# Side-chain changes in a minibinder against a DUF2889 domain-containing protein

The target was a bacterial DUF2889 domain-containing protein.

Target sequence: MTLQFLRNKVIEVEPRPDGDLSVSWRLTDDLLKAEIQLIVQPPELEIIEAEARLERYPPLSCRDASNLIKKVEGVSIGSGLRKILAGLLGGTVGCSILMDAVLESSNAVILHFTRPGIEAGETVADPDKKLAALRERLKTNPRLVRSCIAFQDESPIMAGLNL

Starting binder sequence: SKEREKAIKEMKKLKKKFAKKADKKLAKEFSKTAKKSPNPEVKILLNALGFMVDDADDDDDDDPYKNFIIIIKMEQIINILKQ

A model of the two together, with the target as the first chain:
Amino acid sequence: MTLQFLRNKVIEVEPRPDGDLSVSWRLTDDLLKAEIQLIVQPPELEIIEAEARLERYPPLSCRDASNLIKKVEGVSIGSGLRKILAGLLGGTVGCSILMDAVLESSNAVILHFTRPGIEAGETVADPDKKLAALRERLKTNPRLVRSCIAFQDESPIMAGLNL
Amino acid sequence: SKEREKAIKEMKKLKKKFAKKADKKLAKEFSKTAKKSPNPEVKILLNALGFMVDDADDDDDDDPYKNFIIIIKMEQIINILKQ
């Protein structure tokens, strides 16, 4: 068996005993081998530690990644994050790999805190109650209506809602 | 309590604003509300909403997955406040 091009991207969020979050972002393919590690502190979601390691990377743009990533220490995950990261990690002297890694790690932190809300809905065993809850969500959140194939007018979920 | 009821009313107001328009002004309102929140679980979720709504404003298209996650987080906050 001959392998073709393979890219693995793995993002892990692990709660620490002190309540902080350890976030690992790793990308490995034929061209790149890059890793960042963040420590994120609730409730402000401040990045209190940041480390980066680029073993294979495009030349020059990411050469000083271990110094560059330290610029994100003290930054909180919240409104304006993308603009702040663009200023710190973007531009002619920045590293798009690091900027992407931090943004993706931030999203993983957010998804980590979404799990309890999703799991609470999953404990409802009655399918009619699940459907009713979804339909009520559609009534009160019009931005979802027709936003994907599941929420088109012809979908069984949408029957009778007249949205 | 009256503080809890006021917080729920504020969250329902922010939810209505999201239904109309997700913009950077709303993202800042979530972050400002997070700074004022005494409940650490609510503060976490409000900071997350600030990031997500800000990021959604940079897209030309409504992303149904992202919008669904935002809605779940607003519901989580309201549920915590109602307990």

All structures and binding outcomes here were predicted computationally, and none was measured in an experiment.

## Target Arg82 and the segment around Asn141

The first mutant, D55E in the binder's third helix, was predicted to strengthen binding. Binder Asp55 had formed a salt bridge with target Arg82. Glu55 kept that bridge and also rested against the arginine, probably because its extra methylene gave it more reach. This mutant became the baseline, the design on which the next change was made.

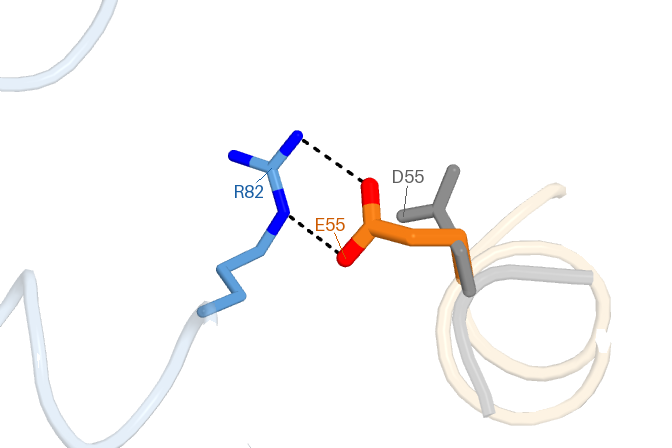
D55E beside target Arg82, with the old side chain in gray, the new one in orange and the target in blue. Each close-up shows one of several predicted models, with close polar atoms joined by dashes; the text counts only contacts that most of the models share.

A19N, in the first helix, was favored by the calculation and kept. Binder Ala19 had simply lain against target Pro142. Asn19 touched both Asn141 and Pro142 of the target and hydrogen-bonded to Asn141 and the backbone of Arg143. The backbone of binder Phe18 also gained a hydrogen bond to that arginine. An amide can both donate and accept hydrogen bonds, which likely suited this polar segment.

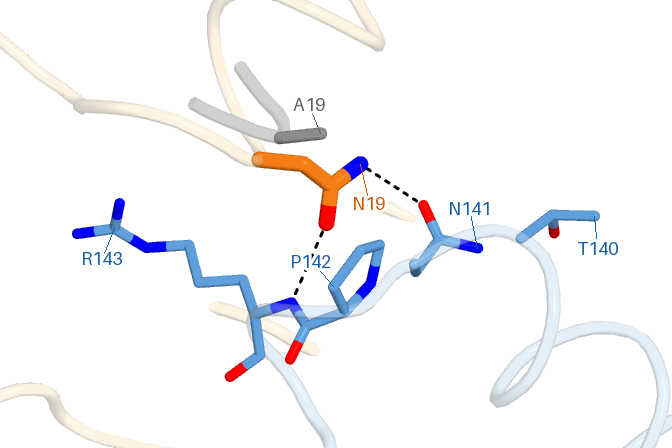
A19N with target Thr140, Asn141, Pro142 and Arg143.

## Around target Pro116, Asn141 and Ser147

The next mutant combined K15R, A48S, D58Y and Q76M, and it was predicted to bind more strongly. In the fourth helix, binder Met76 gave up the glutamine's hydrogen bond to the backbone of target Phe113 but spread its contact from Gly117 to Thr114 and Pro116. Binder Arg15 settled against target Thr140, which the lysine had only grazed. Binder Tyr58 replaced a salt bridge to target Arg82 with packing, while Ser48 stayed against target Ile110. Broader packing may explain the gain, though no single change could be credited. All four entered the baseline.

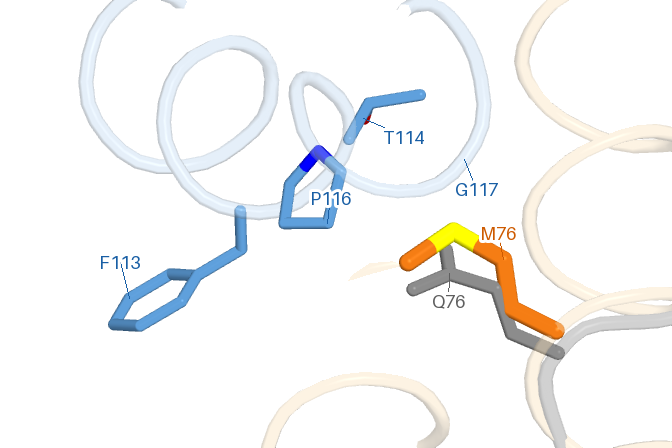
Q76M with target Phe113, Thr114, Pro116 and Gly117.

Together, N19D, L45F and P64D were strongly disfavored. Binder Asp19 held none of the asparagine's contacts, and Asp64 lost the proline's hold on target Ser147 and Cys148. Binder Arg15, Phe18 and Ile71 lost contacts too, although Phe45 sat more firmly on target Phe113 than the leucine had. An aspartate side chain cannot donate hydrogen bonds as an amide does, so position 19 was a plausible but unproven cause. The baseline stood.

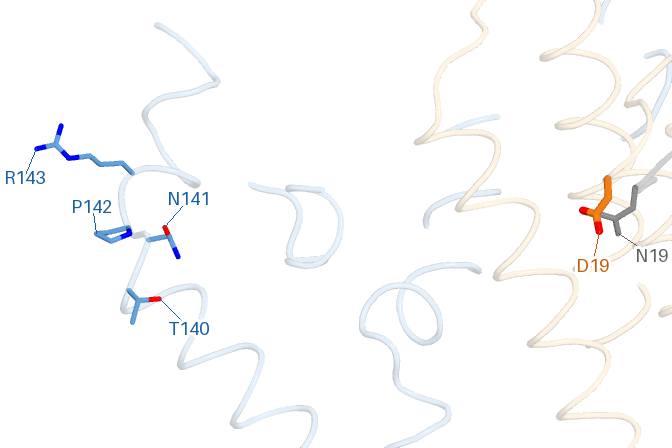
N19D with target Thr140, Asn141, Pro142 and Arg143.

P64G alone, early in the fourth helix, left predicted binding about the same and was not kept. Binder Gly64 only brushed target Leu144 and Ser147, while binder Asn67 gained contact with target Arg143. The proline's packing on the target's Ser147 and Cys148 therefore seemed dispensable.

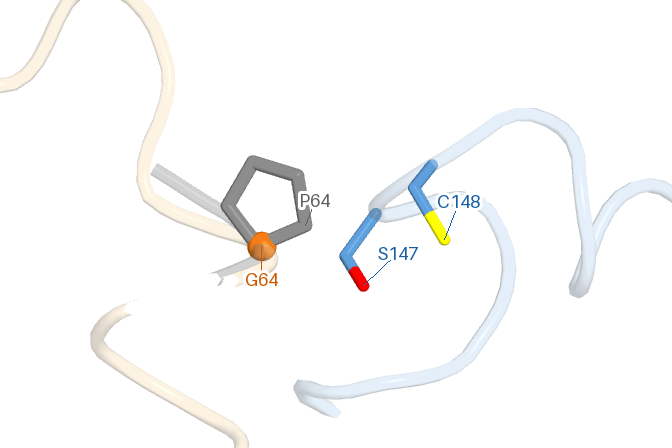
P64G with target Ser147 and Cys148.

## Target Arg143 and the Pro43 loop

The calculation favored K24S with D62K, and both were carried forward. Position 24, in the binder's second helix, had no lasting target contact before or after. In the binder's loop, Lys62 lost the aspartate's salt bridge to target Arg143, and neighboring Asp61 took it over. Binder Glu55 also stopped packing against target Arg82. The contacts did not readily explain the gain, though less crowding of negative charge in this aspartate-rich loop might have helped.

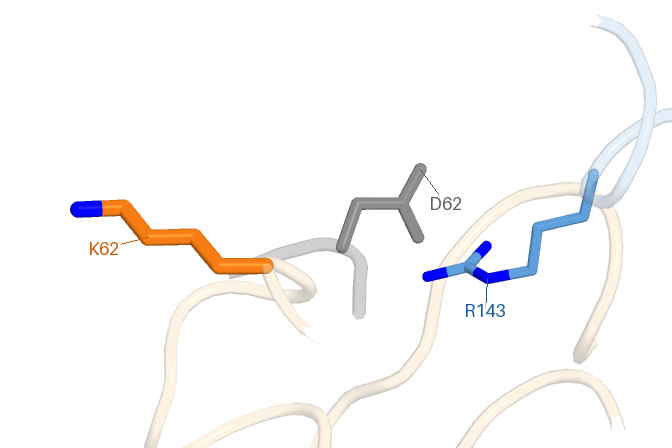
D62K with target Arg143.

K43I, in the third helix, was predicted to weaken binding greatly and was dropped. Binder Ile43 lay against target Pro43 just as the lysine had. The losses appeared in the first helix, where binder Arg15 and Phe18 no longer packed against target Thr140 and Arg143, and Asn19 lost its hydrogen bond to target Asn141, although other hydrogen bonds formed nearby. The local contacts left the penalty unexplained. A branched, uncharged side chain may have been a poor fit near target Glu44.

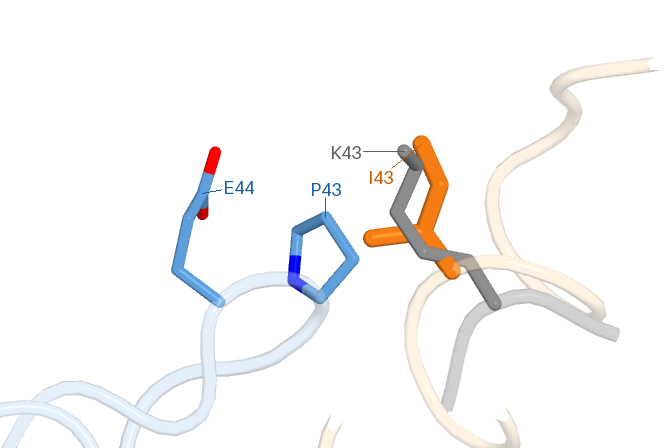
K43I with target Pro43 and Glu44.

The loop change D61G made little difference to the calculation and was not adopted. The salt bridge from binder Asp61 to target Arg143 gave way to a backbone hydrogen bond from Gly61, and binder Asn67 both touched and hydrogen-bonded to the arginine. Neutral partners apparently could stand in for the charge pair.

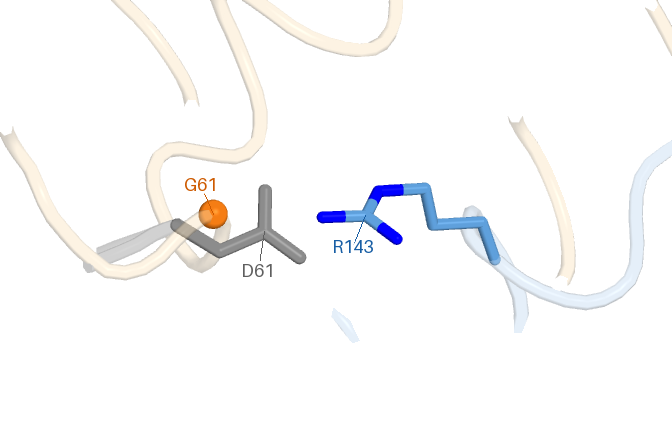
D61G with target Arg143.

## The target helix from Ile110 to Thr114

A mutant carrying A56L, Y58W and K73L was predicted to strengthen binding and became the baseline. Binder Lys73 had touched and hydrogen-bonded to target Ile110 and Thr114, whereas Leu73 only leaned on Thr114. Binder Trp58 took the tyrosine's place against target Arg82, and Leu56 just reached target Arg143. Elsewhere, binder Tyr65 gained contact with target Leu111, and binder Asn19 and Asn67 with Arg143, while binder Phe18 lost its backbone hydrogen bond and Phe51 left target Leu103. Removing a charge beside a largely nonpolar helix face may have helped, but the three changes were not separated.

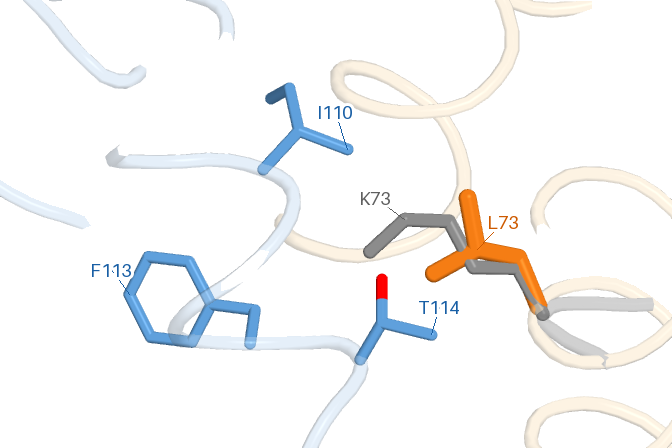
K73L with target Ile110, Phe113 and Thr114.

L45E, in the third helix, was neither favored nor disfavored, so the leucine stayed. Both side chains merely skimmed target Phe113, which suggested a peripheral position with room for a charge.

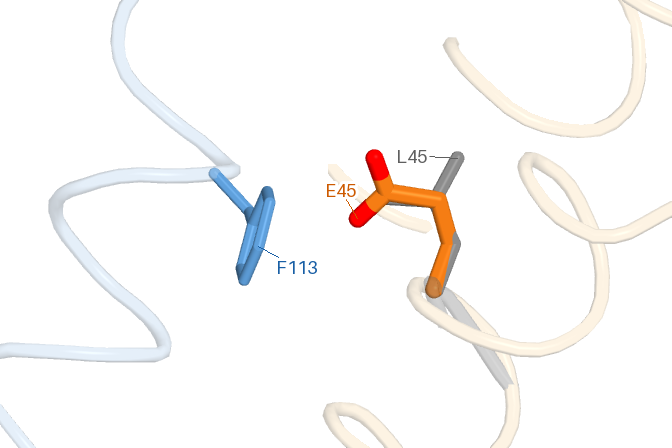
L45E with target Phe113.

## Target Ser79 and Arg82

K28Q with Y65S left predicted binding essentially unchanged, and neither was kept. Binder residue 28, in the second helix, scarcely met target Ser79 in either form. Binder Ser65 lost the tyrosine's contact with target Leu111, so that contact probably contributed little.

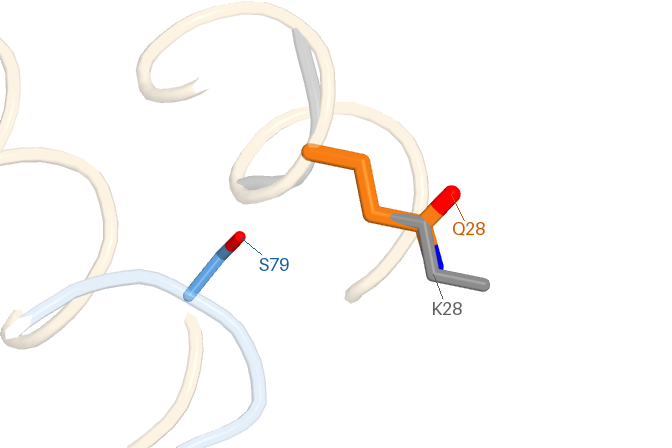
K28Q with target Ser79.

K28R with W58Y came out level with the baseline in the calculation and was set aside. Binder Arg28 remained at the fringe of target Ser79, and Tyr58 lay against target Arg82 as the tryptophan had. Either ring seemed adequate, hinting that the earlier gain from A56L, Y58W and K73L owed little to the tryptophan.

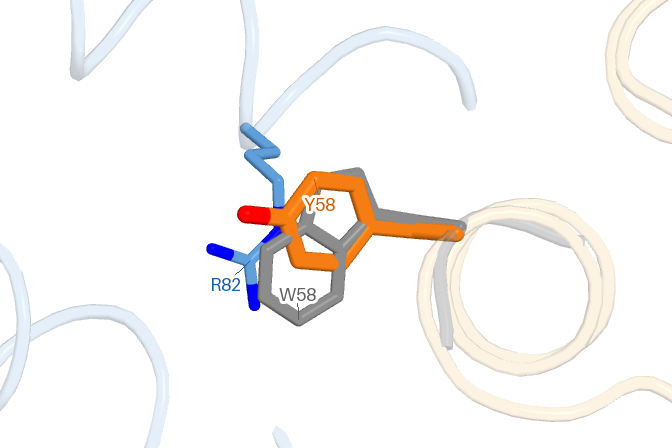
W58Y with target Arg82.

## The target's Pro43 loop and the stretch from Arg137 to Arg143

Pairing K43R with K62D had no clear effect on predicted binding, and the baseline was retained. Binder Arg43 stayed on target Pro43 and added a salt bridge to Glu44, while binder Asp62 took target Arg143 back from Asp61. The added bridge brought no evident benefit, unless the two changes offset each other.

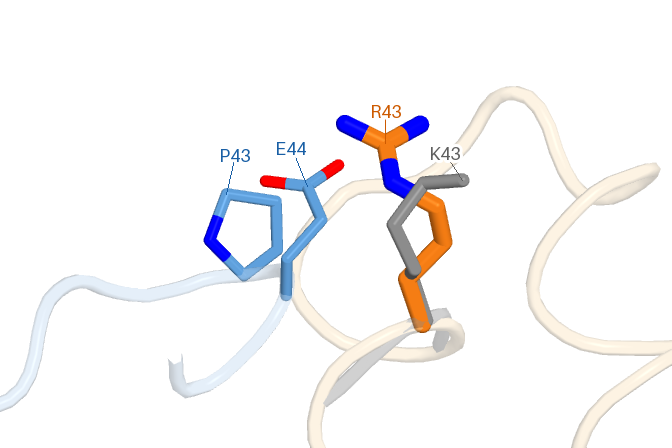
K43R with target Pro43 and Glu44.

R15N, F18M and E75L together were disfavored by the calculation and discarded. The shorter binder Asn15 hardly reached target Thr140, and Leu75 lost the glutamate's salt bridge and packing with target Arg137. Binder Met18 still met target Arg143, but neighboring Asn19 traded its hydrogen bonds to target Asn141 and Arg143 for one to the Thr140 backbone. Either the lost charge pair or the disturbed network could have been responsible.

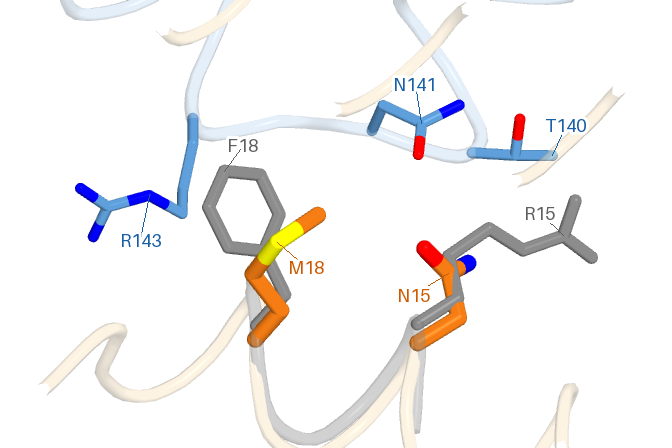
R15N and F18M with target Thr140, Asn141 and Arg143.

The combination of A27Y, N47W, I72N and E75T was predicted to weaken binding sharply and was not kept. Binder Asn47 had hydrogen-bonded to the backbone of target Pro43, whereas the bulky Trp47 made only glancing contacts. Binder Asn72 exchanged packing on target Thr114 and Gly117 for a hydrogen bond to the Thr114 backbone, and Thr75 lost the bridge to target Arg137. Binder Tyr27 reached target Ser79, but binder Ser31 lost its bond to that residue's backbone. With several sites disturbed, the cause could not be isolated.

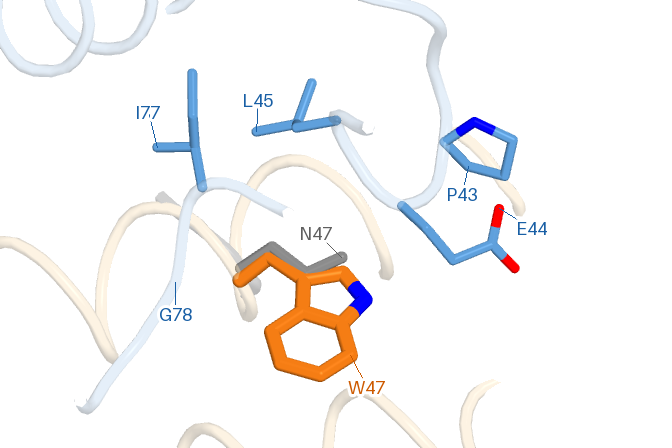
N47W with target Pro43, Glu44, Leu45, Ile77 and Gly78.

## The whole interface

The best design was the baseline established by A56L, Y58W and K73L, and the calculation favored it far above the start. In all, it carried K15R, A19N, K24S, A48S, D55E, A56L, D58W, D62K, K73L and Q76M.

Final binder sequence: SKEREKAIKEMKKLRKKFNKKADSKLAKEFSKTAKKSPNPEVKILLNSLGFMVDELDWDDDKDPYKNFIIIILMEMIINILKQ

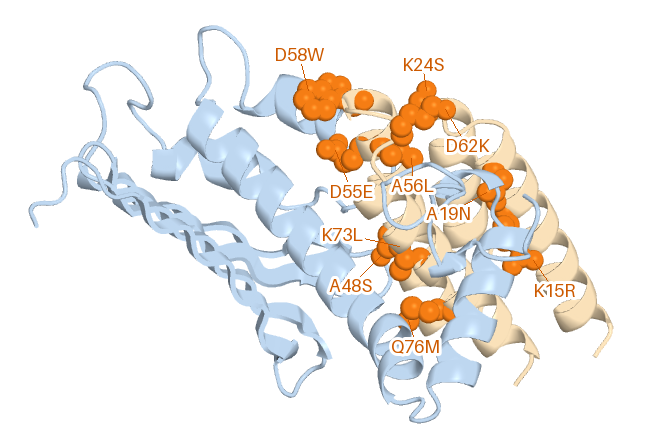
The final complex, with the target in pale blue, the binder in pale orange and side chains that differ from the start as orange spheres.

The predictions most directly favored two binder residues, each tested alone: Asn19, hydrogen-bonding to target Asn141 and Arg143, and Glu55, pairing with target Arg82. They also favored a long, positively charged side chain at binder position 43 over isoleucine. Evidence from combined changes supported Arg15 against target Thr140, an aromatic ring at 58 against target Arg82, nonpolar side chains at 72, 73 and 76 around target Thr114, and Glu75 opposite target Arg137. Binder Ile44 and Phe51 made broad nonpolar contacts but were never varied.

Binder positions 28, 45, 61, 64 and 65 each tolerated at least one replacement. Besides Ile43, the predictions argued against combinations that put aspartate at 19 and 64, removed the acid at 75, or placed a bulky ring at 47 and a polar group at 72.